Biochemist: The target is a Yle-like protein from Hyphomicrobiales: MYLIDTNIVSEARRGTPQAVSWLRSVDPLSIHLSALTLGEIMRGIALKQRSDPKTAAHLTEWLRKLRHNHGDRILPITDKIAVEWGRLAQSAPAARSTD

The starting minibinder is: MSPLERLGESFRRRSRGLSLEEKLSLQTLVIFTIKQYLRRRGLRRGDVELGRAVVESLAREIENDAGEPPPAPYRIKDDDV

This is the structural model for those sequences.
Amino acid sequence: MYLIDTNIVSEARRGTPQAVSWLRSVDPLSIHLSALTLGEIMRGIALKQRSDPKTAAHLTEWLRKLRHNHGDRILPITDKIAVEWGRLAQSAPAARSTD
Amino acid sequence: MSPLERLGESFRRRSRGLSLEEKLSLQTLVIFTIKQYLRRRGLRRGDVELGRAVVESLAREIENDAGEPPPAPYRIKDDDV
């Protein structure tokens, strides 16, 4: 079971040889995404909407396909895990006080 | 002990007993928290180096608790936080 981050997803979209080669080397059914990663991707798309709406529309369709192709391999952020994260976040006060 | 090191220790304690999917979900949230902390501190070299080490320790904790280490995911060169 592999959980890939936003950087690997973005490099694969661009066709970066190293990312594509690695993704080909593993079972596609072992590749998982966090729901948080989808949110980070969509935030990047939304920031691009004003300056380059054509690219933003293209990336939005790409994200739709990405979500469809992963289906049940998108790991949710459950209420249990959100509570555990809240307990952890006290260790980094800056994360609680802003943003 | 730095806030980043405390996050790593707290992850170790609180991830035990979670399923693999739950550990990975929590790991993602902790990495997000580390990134926000680093940005607020201006991406200072010492903080970034410590943050990277803590991120690596999260992965090792999951691998150790799983009973056998999975193959490490490919890391893209020049991929820094």

Structural biologist: Every structure and binding outcome here comes from a computer model rather than a measurement.

Biochemist: Round one makes binder mutations L7->T, F11->L and S25->Y. L7 rests on target L88 and A92, F11 grazes L88, and S25 meets target I81 and hydrogen-bonds to the P76 backbone. Do they impair binding?

Structural biologist: Yes, predicted binding is severely impaired, with no reliable placement for the binder. Tyrosine may not fit where serine tucks against the target backbone, though the other mutations could contribute. The starting design remains the baseline.

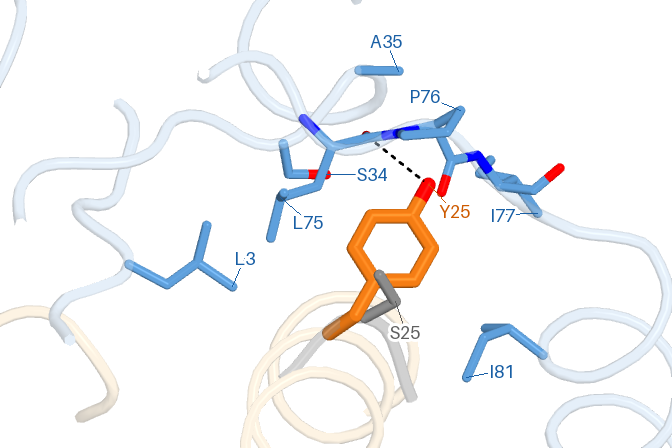
S25->Y near target P76 and I81, with the old side chain gray, the new one orange and target residues blue. Only one of the repeated predictions is pictured each time, with dashes for its possible hydrogen bonds; a bond that most other predictions lack is treated as absent in the text.

Biochemist: E22 salt-bridges to target K80 and touches I81, while L29 lies against target I77 and W85. Would you expect E22->D with L29->Y to help engagement?

Structural biologist: No, they should hinder it greatly. The model finds no convincing complex. Aspartate may fall short of the lysine, or tyrosine may crowd the leucine's site.

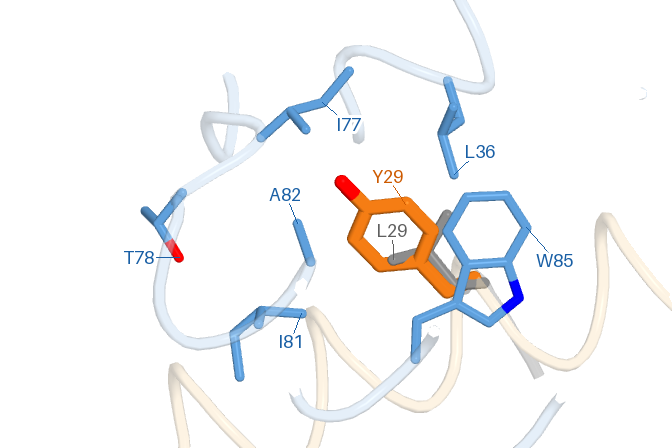
L29->Y near target I77 and W85.

Biochemist: E21 lies along target M1 and L75, and T28 against target S34 and L36. Would the E21->R, T28->S variant bind less well than the baseline?

Structural biologist: No, it is predicted to bind better, and becomes the baseline. R21 keeps the old contacts and hydrogen-bonds to the backbone of target D72, while S28 hydrogen-bonds to target S34. Binder R75 gains a backbone hydrogen bond with target N7, though binder L29 loses one with W85. Arginine can donate to a carbonyl where glutamate cannot, but either mutation could explain the gain.

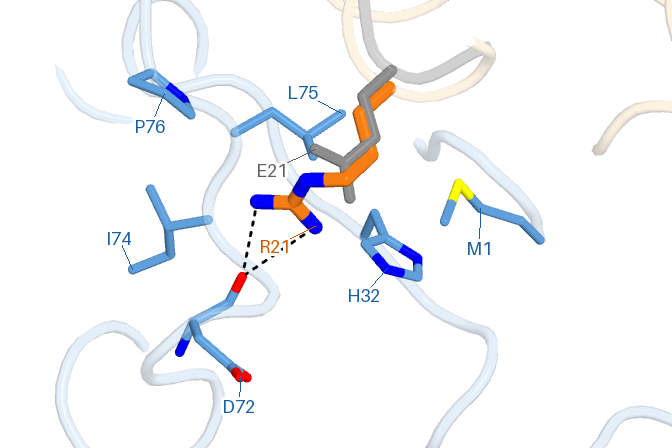
E21->R near target M1, D72 and L75.

Biochemist: P3 now sits on target P93, K35 brushes target E40, and P70 brushes target Y2. Do P3->Y, K35->L and P70->A make a weaker or stronger partner?

Structural biologist: Weaker, the model suggests. Y3 hydrogen-bonds to the backbone of target A89 and touches S91, but L35 and A70 find no lasting partner. Neighbouring binder residues lose contact with target Y2, W22 and N7, which may outweigh the new bond.

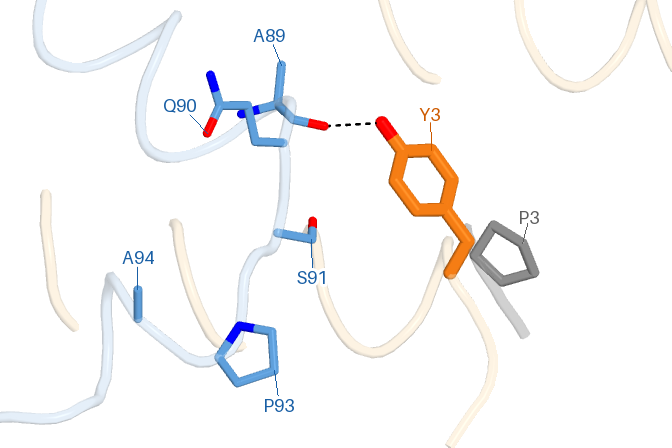
P3->Y near target A89, S91 and P93.

Biochemist: Next come P3->I, R6->L and R14->D. P3 touches target P93, R6 skims target S91, and R14 salt-bridges to target E84 beside R87 and L88. Is binding impaired?

Structural biologist: Yes, heavily, by prediction. I3 loses contact, L6 reaches target A92, and D14 keeps only L88. Replacing the salt bridge with an acid near target E84 is a plausible cause.

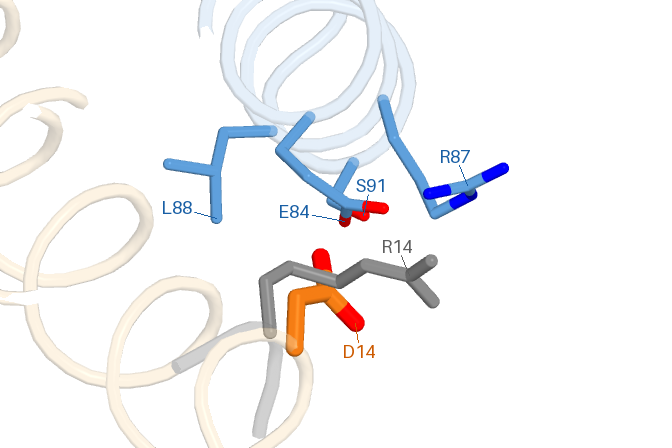
R14->D near target E84, R87 and L88.

Biochemist: L26 nestles among target I81, E84, W85 and L88, Y37 touches target A95, and A72 touches target W22. Should L26->E, Y37->H and A72->P help engagement?

Structural biologist: No, they should hinder it badly. The binder shifts, and E26 only grazes target K80 and E84. H37 meets target P93, and P72 meets target I8 and W22. I suspect the largely hydrophobic site loses much when leucine gives way to a charged side chain.

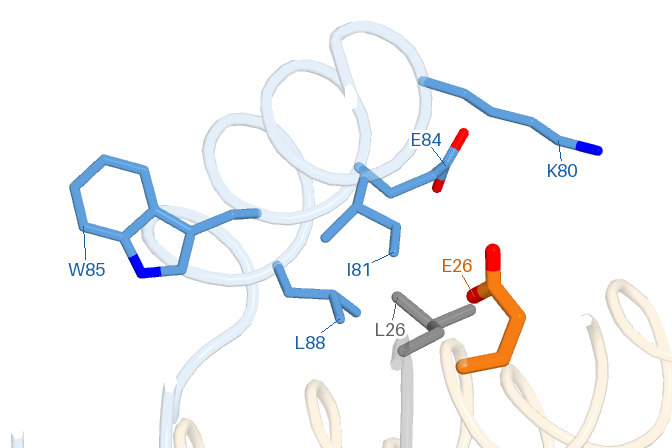
L26->E near target I81, E84, W85 and L88.

Biochemist: V30 lightly contacts target L88, F32 leans on target L36, and R40 skims target A95 and R96. Would V30->S, F32->L and R40->Y bind less well than the baseline?

Structural biologist: Yes, less well in the prediction. S30 touches target L88, L32 retains L36, and Y40 lies on A94 and A95. Binder R75 loses its bond to target N7, but other contacts appear, so the cause is unclear.

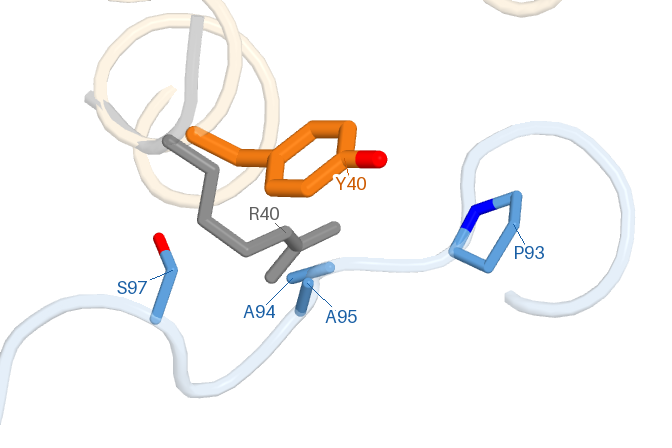
R40->Y near target A94 and A95, with the old binder overlaid on the new pose.

Biochemist: K35 just reaches target E40, and D78 has no regular partner. Is the K35->R, D78->S variant weaker or stronger?

Structural biologist: Apparently neither, in the model, so the baseline stays. R35 forms salt bridges with target D5 and E40, while S78 remains free. Perhaps those bridges only repay the cost of taking the charges away from water.

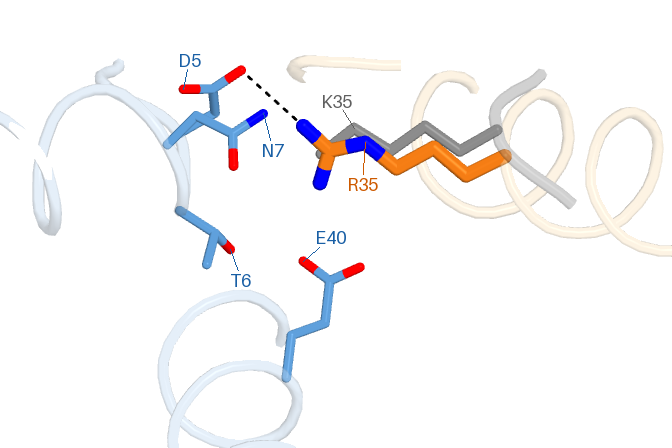
K35->R near target D5 and E40.

Biochemist: L7 and S10 both rest on target L88, and P70 grazes target Y2. Do L7->F, S10->T and P70->Y impair binding?

Structural biologist: Yes, predicted binding drops. F7 spreads over target L88, S91, A92 and P93, T10 adds S91, and Y70 skims target L3. However, binder P69 and A72 let go of target Y2 and W22, as with P70->A earlier. The proline may help shape that loop.

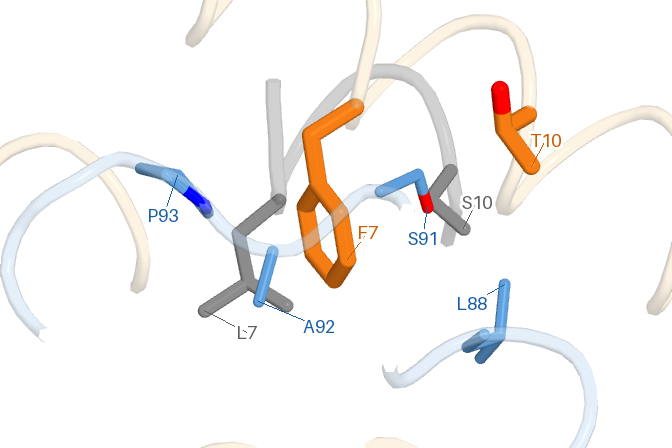
L7->F and S10->T near target L88, S91, A92 and P93.

Biochemist: R21 lies along target M1 and L75 and bonds to the D72 backbone, while Q27 hardly reaches target L3. Would you expect R21->M with Q27->L to help?

Structural biologist: No, I expect a major hindrance, and no dependable pose emerges. Methionine cannot make arginine's hydrogen bond, but the original glutamate lacks it too and still docks. Polarity at 21 may matter, or L27 may be responsible.

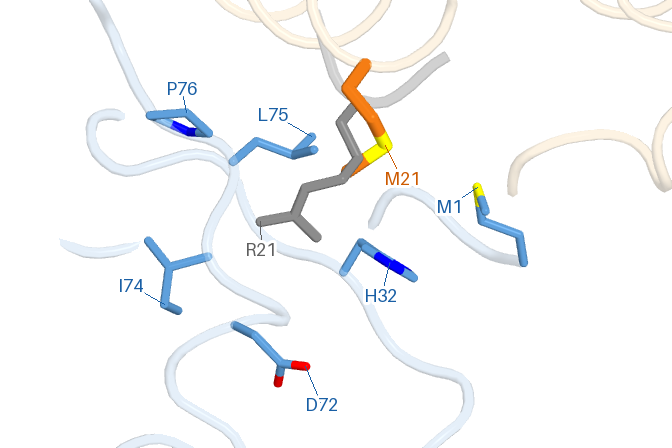
R21->M near target M1, D72 and L75.

Biochemist: R6 brushes target S91, and F32 leans on target L36. Would R6->F with F32->L bind less well than the baseline?

Structural biologist: Yes, the prediction is poorer. F6 settles against target S91, but L32 scarcely reaches L36, and binder L24 loses target L3. Both variants carrying F32->L fall back, hinting that the larger ring is useful, although neither isolates it.

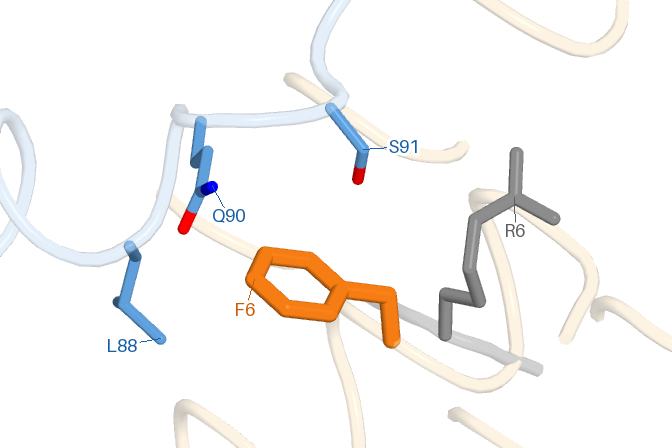
R6->F near target L88 and S91.

Biochemist: F11 grazes target L88, and E22 pairs with target K80 beside I81. Do F11->H and E22->K give a weaker or stronger partner?

Structural biologist: Far weaker, by prediction, without any trustworthy docking. Lysine would face target K80 with a like charge. Together with the aspartate variant, this suggests position 22 needs both negative charge and reach, though each comes with another mutation.

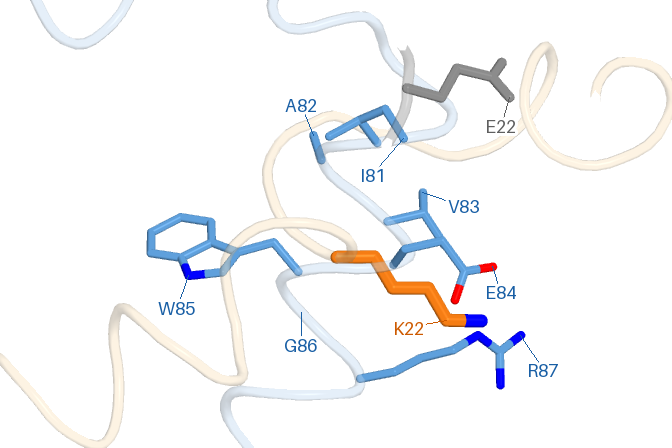
E22->K near target I81 and E84, with the variant overlaid on the earlier pose.

Biochemist: S10 touches target L88, F32 target L36, and P73 target W22. Do S10->R, F32->Y and P73->S impair binding?

Structural biologist: No, predicted binding is left intact, and the baseline is unchanged. R10 extends across target L88, Q90 and S91, Y32 keeps L36, and S73 just brushes I8. Tyrosine preserves the aromatic ring, which may be what position 32 needs.

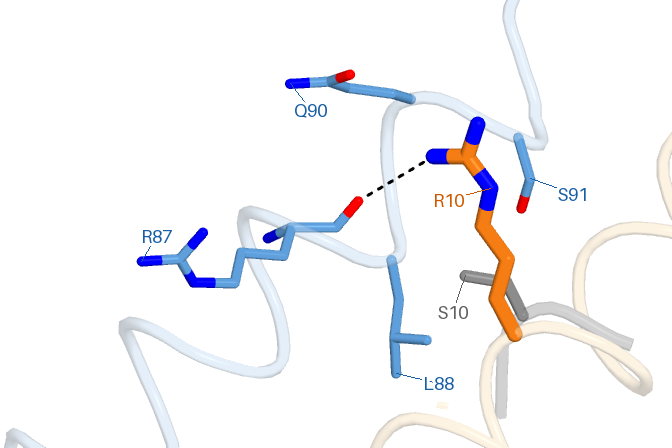
S10->R near target L88, Q90 and S91.

Biochemist: P3 sits on target P93, and L24 among target M1, L3 and L75. Would P3->S with L24->D help engagement?

Structural biologist: No, engagement should suffer greatly. Both new residues keep the same neighbours, but D24 puts a carboxylate among hydrophobic side chains. Stripping water from a charge with no partner is costly, so it is the likelier culprit.

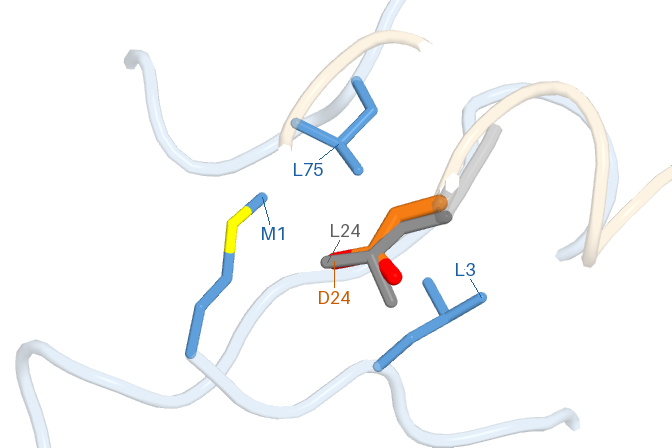
L24->D near target M1, L3 and L75.

Biochemist: L18 touches target I81, S25 lies against I81 and bonds to the target P76 backbone, and V81 grazes target R43. Would L18->W, S25->F and V81->N bind less well?

Structural biologist: Yes, far less well in the model, which cannot settle on a complex. This echoes S25->Y: an aromatic ring at 25 removes the serine's hydrogen bond and probably lacks room. Neither round tests that position alone.

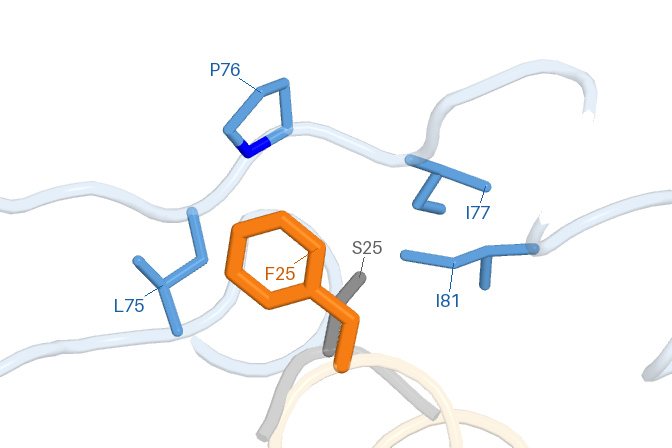
S25->F near target P76, I77 and I81.

Biochemist: L26 contacts target I81, E84, W85 and L88, A72 touches target W22, and D80 hydrogen-bonds to target N7. Are L26->S, A72->V and D80->L weakening or strengthening?

Structural biologist: Sharply weakening, the prediction says. S26 retains only target I81, and L80 merely skims N7, although V72 adds Y2. Serine, like glutamate before it, probably cannot replace leucine's hydrophobic bulk, and the lost hydrogen bond may add to the cost.

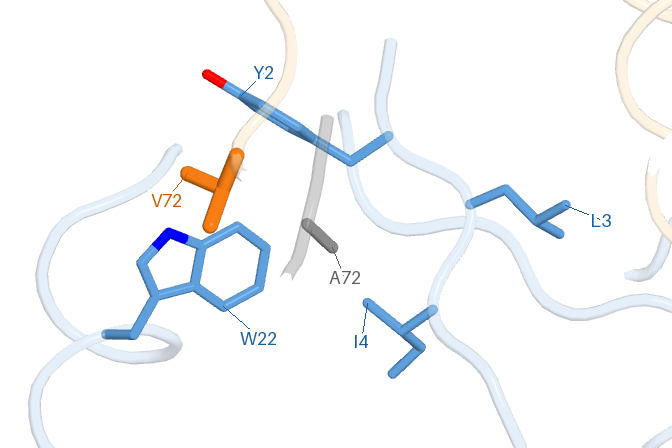
A72->V near target Y2 and W22.

Biochemist: Q27 grazes target L3, K77 grazes target N7 and E11, and D78 has no lasting contact. Do Q27->F, K77->F and D78->S impair binding?

Structural biologist: No, they improve predicted binding, and this becomes the baseline. Neither phenylalanine holds a persistent target contact, and S78 only brushes target N7, so the contacts do not explain the gain. An effect on the binder's own fold is conceivable.

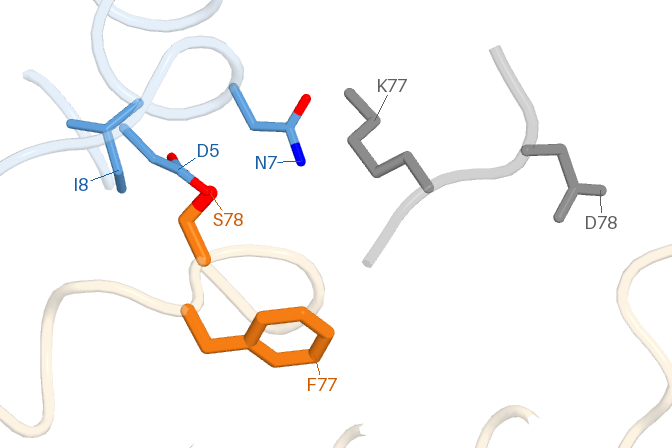
K77->F and D78->S near target D5, N7 and I8, with the old binder overlaid on the new pose.

Biochemist: S10 rests on target L88, S28 hydrogen-bonds to target S34, and I76 skims target L3 and D5. Would you expect S10->I, S28->M and I76->R to help?

Structural biologist: No, they should hinder engagement considerably. I10 adds target S91, R76 grazes N7, and M28 presses on L3 and S34 without the hydrogen bond. The binder shifts, and its R21 leaves target M1. Serine and threonine both fit at 28, so methionine may be too long.

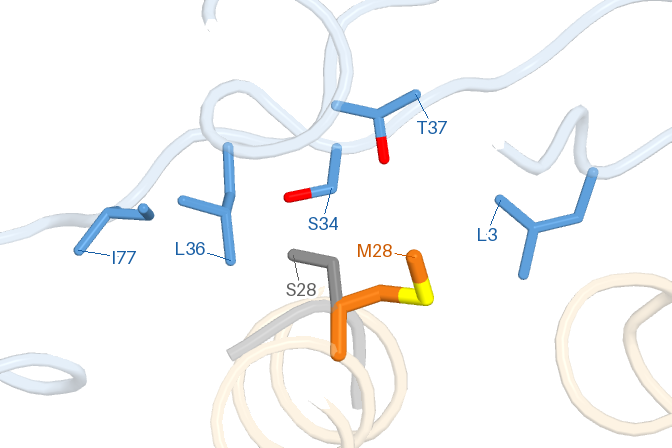
S28->M near target L3, S34 and L36.

Biochemist: L20 touches target M1, and L29 lies against target I77 and W85. Would L20->F with L29->K bind less well than the baseline?

Structural biologist: Yes, much less well, by prediction. F20 loses contact, and K29 keeps target W85 but trades I77 for L36 as the binder moves. Given the earlier tyrosine result, this site probably prefers a medium-sized aliphatic residue.

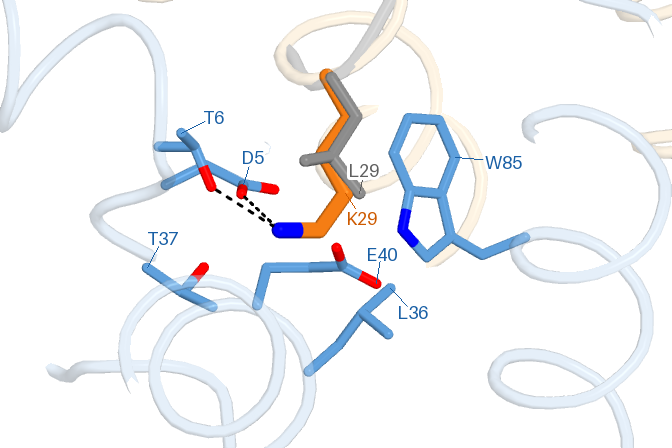
L29->K near target L36 and W85, with the old binder overlaid on the new pose.

Biochemist: Which design comes out best?

Structural biologist: The one carrying E21->R, T28->S, Q27->F, K77->F and D78->S. Its predicted binding is far better than the starting design's, and its interface is modelled with confidence.

Its sequence is: MSPLERLGESFRRRSRGLSLREKLSLFSLVIFTIKQYLRRRGLRRGDVELGRAVVESLAREIENDAGEPPPAPYRIFSDDV

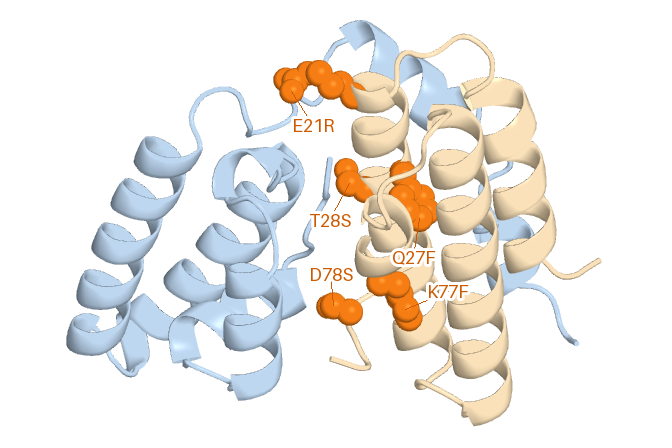
The final complex, with the target pale blue, the binder pale orange and side chains that differ from the start as orange spheres.

Biochemist: So what does this target want from a binder?

Structural biologist: The predictions favor a hydrophobic core on the binder's second helix: L24 against target M1, L3 and L75, L26 against I81, W85 and L88, L29 against I77 and W85, and an aromatic residue at 32 against L36. Between them, small hydroxyl side chains at binder positions 25 and 28 bond to the target's P76 backbone and S34. Long charged residues complete the site, with binder R14 reaching target E84, E22 reaching K80, and R21 reaching the D72 backbone.

Since mutations always come in groups, individual preferences remain inferences. Still, the predictions argue against charges at binder positions 24, 26 and 29, bulk at 25 and 28, and reversed charges at 14 and 22. Extra contacts around the edge are no guarantee of better predicted binding.